Substitutions in a nanobody designed against a MurR/RpiR family regulator

The target was a DNA-binding MurR/RpiR family transcriptional regulator, with the sequence: MLPFSSPQTSPSIRDLKQLIAERRIDFPALPEKAMRLLLSQPEIIAFGTLQSVARSCGVSGTTIMRLASRSGYSSFKEMKGAFRQYLISVARMNQ

The starting nanobody, numbered sequentially along its chain, was: DVQLVESGGGLVQPGGSLRLSCAASESIRHIPYVAWYRQGPGEQRELVAVIPIDGDIHYADSVKGRFTISRDNAKNMVYLLMSNLRPEDTAVYYCNRSVLGPWGQGTQVTVSS

Predicted complex (target, then binder):
């Protein structure tokens, strides 16, 4: 069983949802509130700014940045990108 | 909840123009964004344009420079002005505020000579 290197990738929103459902990731109350909204309405962050996302979630921009860090993202831009990719993949699925 | 209904589709020749409308059942001043998607024959649904309440308008590369999304808050309307239409723009067009659904019936745009 030999490990080998692969390029690092941003955590996917699907993987993050799985970890949350399995209680493998835990959030303080305010970041948790924000995450619940963003998972139910990913469009808010996919096409928003740090300020608009914070306003929509009813939290500070600092709370949004802490959410990104606890979710495994290195920046707001990286988290926004992950949500954008999630939104695109969901749009492509047949209903 | 806010309901969005698409209209304005039709048959148009290549190079022509068409304006799609997205009518909201309630005020759009508090909706974080409205987006247009399309699904062509045998294709997956794809994002076309997004107009957020706060932030930058986004266009898919395939329509950039040809399509313009706009909103009229007084009329609770979002519009997609499609110019220089091509046969590959043929699709059912949907306006939506949640990619997770529900999706409306859409409005058919057919570009054919």

All structures and binding effects described here were predicted by computation, and none was measured.

1. The G55W variant's affinity was estimated to be higher than that of the starting design. In CDR2, G55 had only grazed target F47, and the tryptophan found no steady partner, so its own contacts did not explain the gain. Elsewhere, binder Q39 formed a hydrogen bond to target Q95. The variant became the template, the best design so far, on which subsequent substitutions were made and judged.

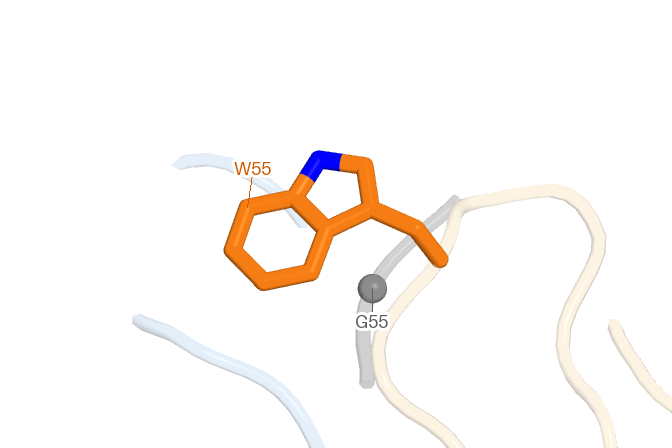
G55W, with the old binder overlaid on the new pose and no target residue near enough to draw; close-ups show old side chains gray, new ones orange and target residues blue. Each close-up shows one of several predicted models, with close polar atoms joined by dashes; the text goes by what most predictions agree on, which may be fewer bonds.

2. Following S98G, the complex was predicted to be less stable. The CDR3 serine had hydrogen-bonded to the backbone of target S40, whereas glycine merely brushed target E43. Losing the hydroxyl probably removed an anchor and may have loosened the loop. Serine was retained.

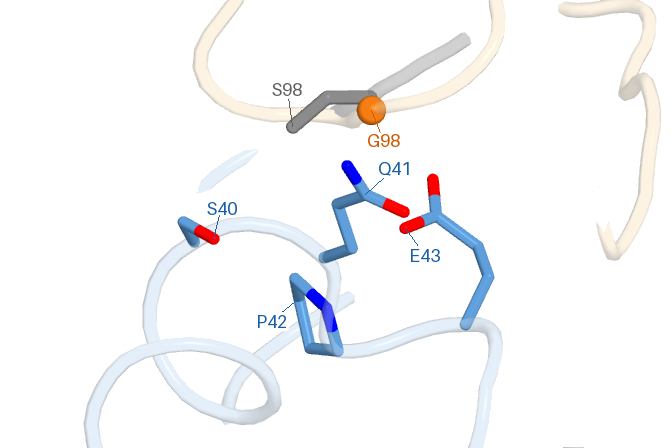
S98G beside target S40, Q41, P42 and E43.

3. Binding was modelled for V99H, which hurt it severely. V99, in CDR3, had nestled among target P42, E43, L87, V90 and A91, with backbone hydrogen bonds to E43 and N94. The histidine variant could not be placed reliably and was discarded. A larger, polar ring presumably suited this mostly nonpolar pocket poorly.

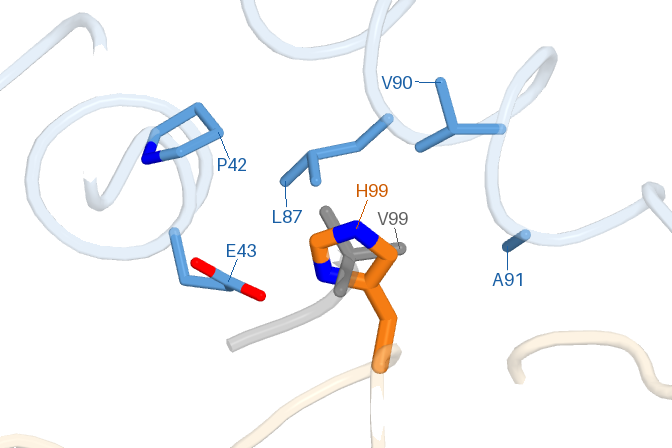
V99H with target P42, E43, L87, V90 and A91.

4. The L100F variant's estimated affinity was close to the template's. The CDR3 leucine had rested against target S40 and V90; phenylalanine kept V90 and exchanged S40 for P42 and Y86. However, binder Y33 lost contact with target Q41, and binder S98 lost its bond to S40. Gains and losses may have cancelled, and leucine stayed.

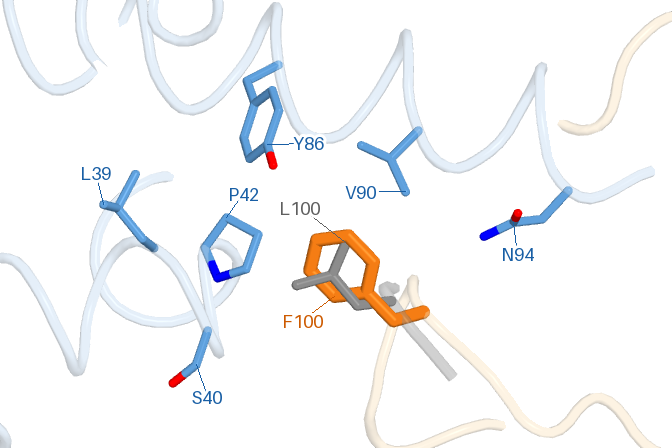
L100F among target S40, P42, Y86 and V90.

5. With H58N, the modelled complex became less stable, and the substitution was dropped. Both side chains at this CDR2 position touched target F47, but a small amide probably covered the aromatic ring less well than histidine had. The bond between binder Q39 and target Q95 also disappeared.

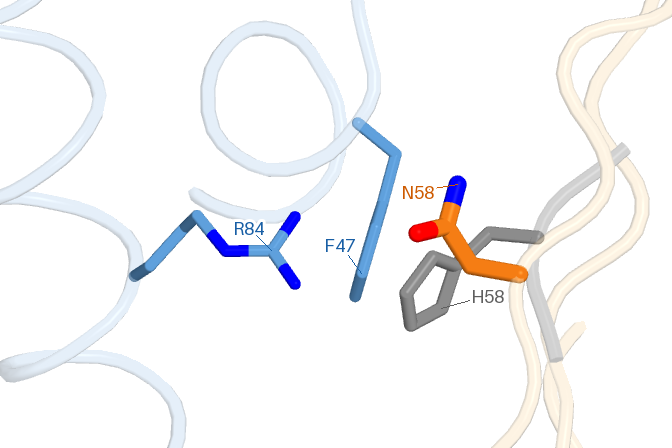
H58N near target F47 and R84.

6. Binding was evaluated for P32L, which was predicted to help greatly. In CDR1, proline had contacted target I44; leucine kept that contact and also reached target S56. Its longer hydrocarbon chain plausibly filled the space between them better. The gain came despite loss of the bond from binder Q39 to target Q95, and this variant became the template.

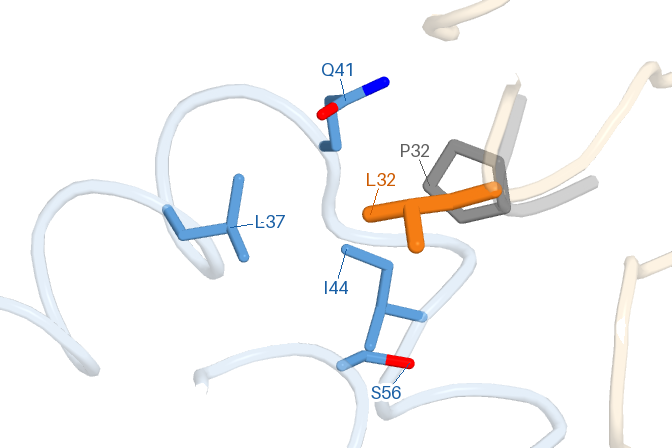
P32L with target L37, Q41, I44 and S56.

7. The S98N variant's affinity was estimated to be far below the template's, although asparagine still hydrogen-bonded to the backbone of target S40. Binder L32 lost target S56, and binder R97 lost its backbone bond to target Q41. The bulkier amide may have kept its own bond by displacing other parts of the binder. It was not adopted.

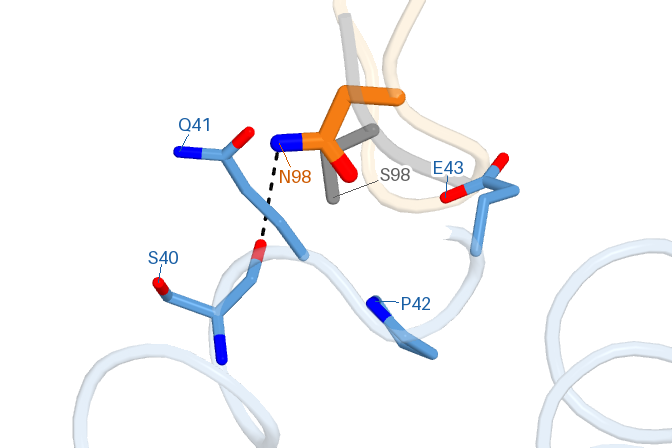
S98N beside target S40, Q41, P42 and E43.

8. Following W55S, the complex was computed to be much less stable. In the current template, W55 lay against target I44, G48 and S52. Serine replaced this broad contact with a hydrogen bond to the backbone of target F47, apparently a poor exchange. Bonds from binder Q44 to target R92 and binder R97 to target Q41 were also lost. Tryptophan stayed.

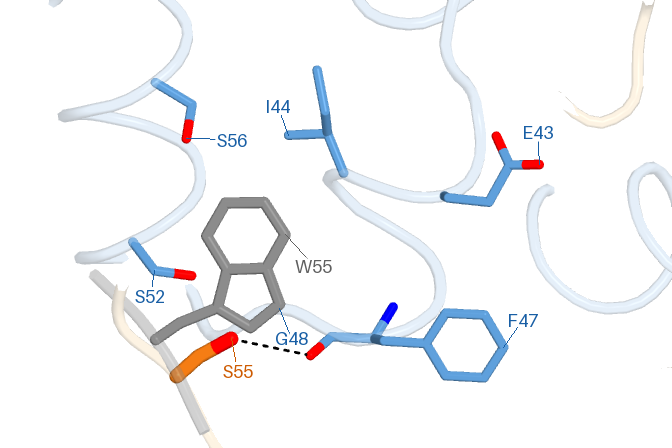
W55S with target I44, F47, G48 and S52.

9. Binding was assessed for the reversion W55G, which was predicted to weaken it. Glycine made no lasting contact in place of those with target I44, G48 and S52, and binder R97 again lost its bond to target Q41. Tryptophan was kept, since it still appeared useful alongside binder L32.

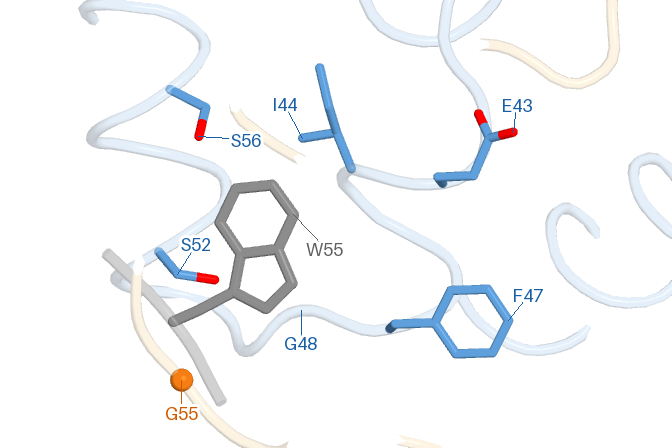
W55G with target I44, F47, G48 and S52.

10. The L100N variant's estimated affinity fell far short of the template's. Asparagine hydrogen-bonded to the backbone of target L39 and S40, but gave up leucine's packing against S40 and V90. Given that phenylalanine had been tolerated, nonpolar coverage of V90 seemed to matter more than added hydrogen bonds. The template was unchanged.

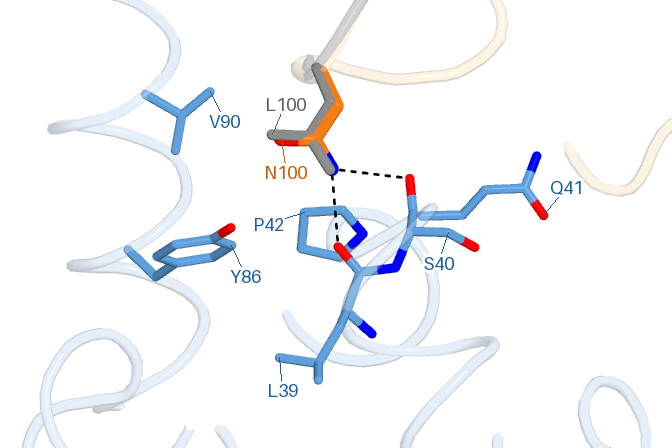
L100N among target L39, S40 and V90.

11. After S98Y, predicted stability dropped sharply, and the variant was rejected. Where serine had bonded to the backbone of target S40, tyrosine left the binder without a dependable position. Its hydroxyl sits beyond a large ring, probably too far out to reproduce the bond.

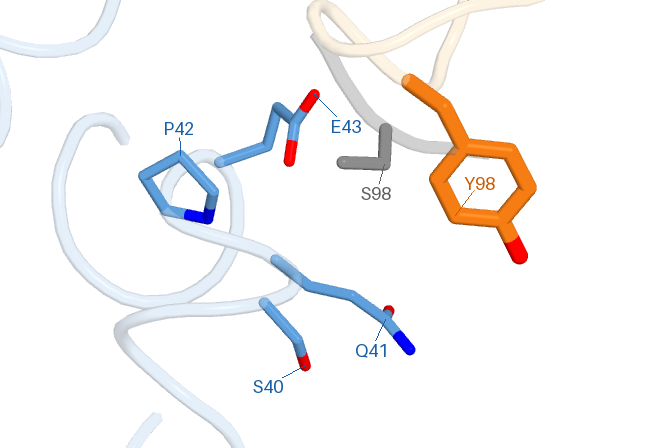
S98Y beside target S40, Q41, P42 and E43.

12. Binding was modelled for S98T, which neither helped nor hurt appreciably. Threonine carries its hydroxyl at the same distance from the main chain as serine, and it preserved the bond to the backbone of target S40. The extra methyl group seemed to fit without benefit, so serine remained.

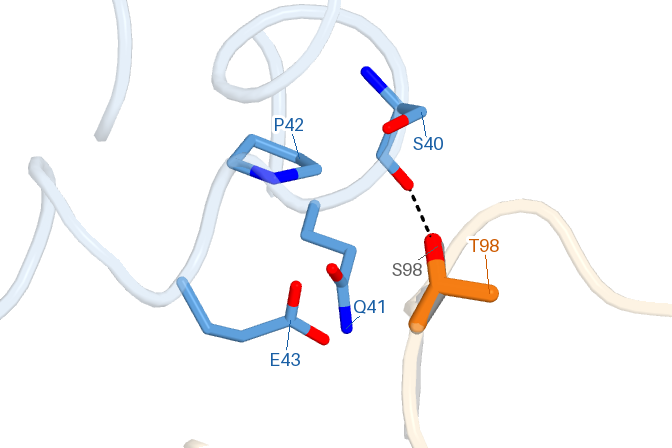
S98T beside target S40, Q41, P42 and E43.

13. The Y33F variant's affinity was estimated to exceed the template's. Both rings at this CDR1 position lay against target Q41, E43 and I44, and only tyrosine's hydrogen bond to E43 was lost. That bond may not have repaid the cost of stripping water from the hydroxyl, although the contacts alone did not establish this. The variant became the template.

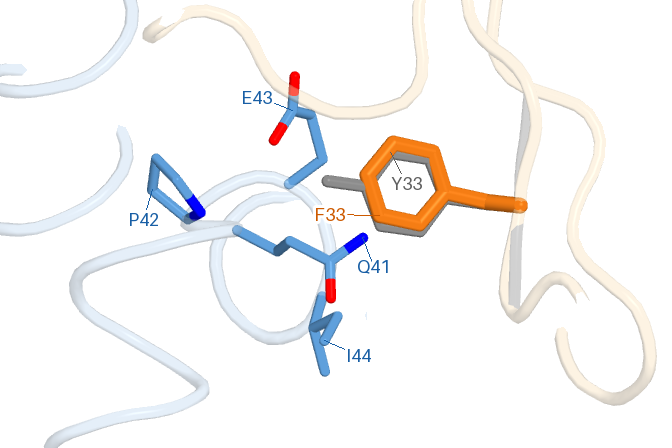
Y33F with target Q41, P42, E43 and I44.

14. Following W55T, the modelled complex was far less stable. Instead of covering target I44, G48 and S52, threonine only skimmed F47, T49 and S52, and binder R97 lost its bond to target Q41. Like serine, it was probably too small to replace the indole, though size did not explain why glycine had cost less. Tryptophan was retained.

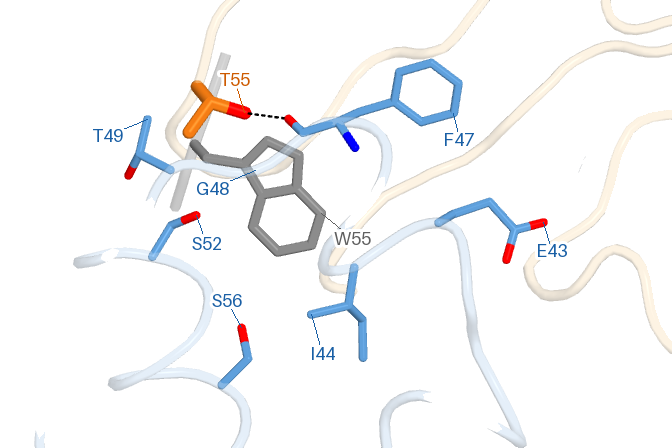
W55T with target I44, F47, G48, T49 and S52.

15. Binding was evaluated for S98L, which was predicted to impair it badly. No trustworthy arrangement of the complex emerged. Leucine lacks the hydroxyl that had bonded to target S40 and adds bulk where asparagine and tyrosine had already fared poorly, suggesting a cramped site. The variant was set aside.

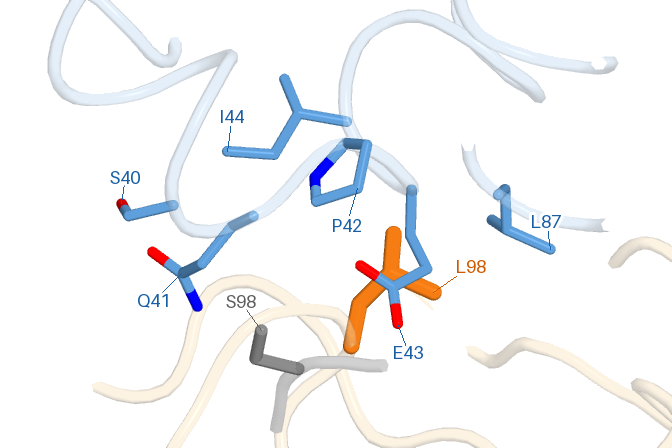
S98L overlaid on the earlier design's pose, near target S40, Q41, P42 and E43.

16. The R97W variant's estimated affinity was much lower than the template's, and its placement on the target was uncertain. R97, in CDR3, had bonded to target Q41 through its backbone, which tryptophan could in principle also do. The contacts therefore left the loss unexplained, though the rigid ring may have distorted the loop. Arginine stayed.

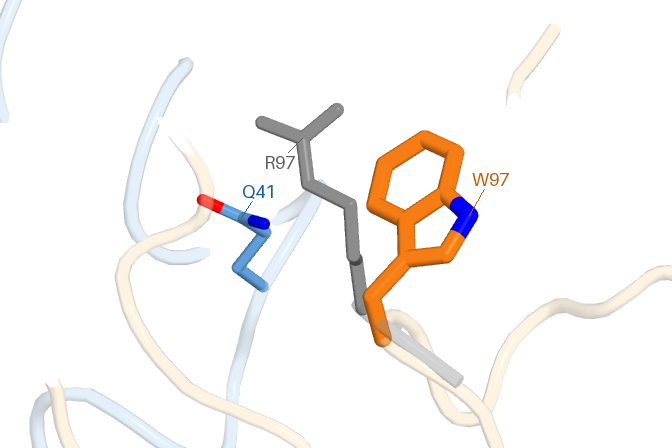
R97W near target Q41.

17. With W55Y, the complex was predicted to be less stable. Tyrosine maintained none of tryptophan's contacts with target I44, G48 and S52 and formed no steady new ones. An aromatic ring alone thus seemed insufficient, and the indole's particular shape probably mattered. The substitution was not kept.

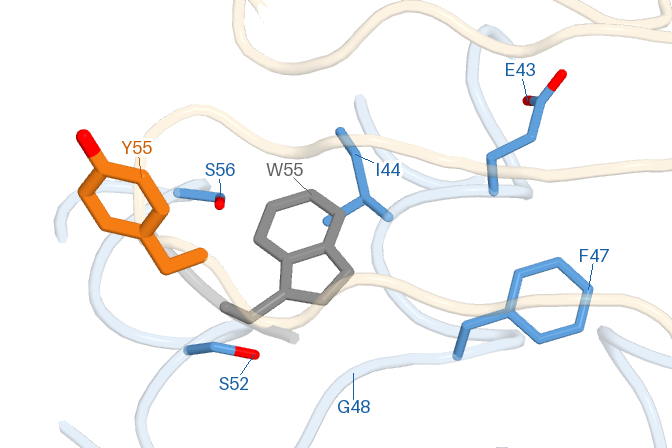
W55Y with target I44, F47, G48 and S52.

18. Binding was computed for V99W, which damaged it heavily. Valine had fitted among target P42, E43, L87, V90 and A91, whereas the tryptophan variant yielded no credible bound structure and was discarded. As with histidine, the ring probably exceeded the available space.

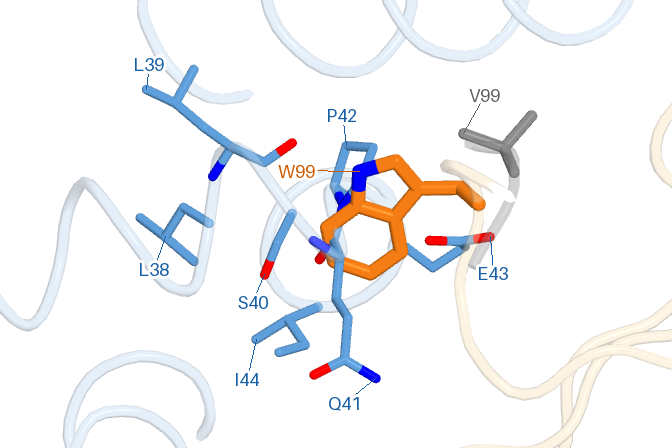
V99W overlaid on the earlier design's pose, near target S40, Q41, P42 and E43.

19. The V99I variant's affinity was estimated to be far lower than the template's. Isoleucine kept valine's contacts with target P42, E43, L87, V90 and A91 and its backbone bond to E43, and even added one to N94. These contacts did not account for the loss, but a single extra carbon may have strained a tight pocket. Valine was retained.

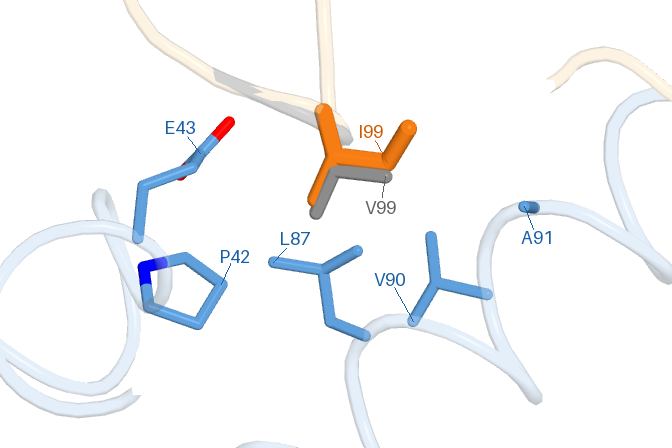
V99I with target P42, E43, L87, V90 and A91.

The best design overall carried G55W, P32L and Y33F. It had a confidently modelled interface and was predicted to bind far better than the starting nanobody. Its sequence was: DVQLVESGGGLVQPGGSLRLSCAASESIRHILFVAWYRQGPGEQRELVAVIPIDWDIHYADSVKGRFTISRDNAKNMVYLLMSNLRPEDTAVYYCNRSVLGPWGQGTQVTVSS

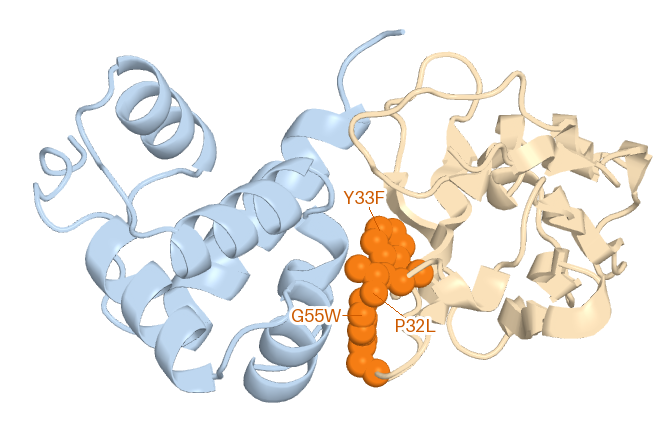
The whole final complex, with the target pale blue, the binder pale orange and side chains that differ from the start as orange spheres.

The predictions favored nonpolar coverage of the helical surface around target I44. Binder L32 met target L37, I44 and S56, F33 met target Q41, E43 and I44, and W55 met target I44, G48 and S52. Beside this patch, binder L47, V50 and H58 gathered around target F47, with histidine preferred to asparagine at 58. Binder D54 formed a salt bridge with target R55, binder Y37 contacted target E43 and A91, and binder Q44 bonded to target R92. These residues, like L47 and V50, were never varied, so their importance remained untested.

In CDR3, the predictions favored a close fit: arginine at binder position 97, serine or threonine at 98 to bond with the backbone of target S40, valine at 99 between target P42, L87, V90 and A91, and leucine or phenylalanine at 100 against target V90. They argued against tryptophan at 97, glycine or anything larger than threonine at 98, and any enlargement at 99. They also disfavored trading hydrophobic packing at 55 or 100 for small polar side chains, even when those formed new hydrogen bonds.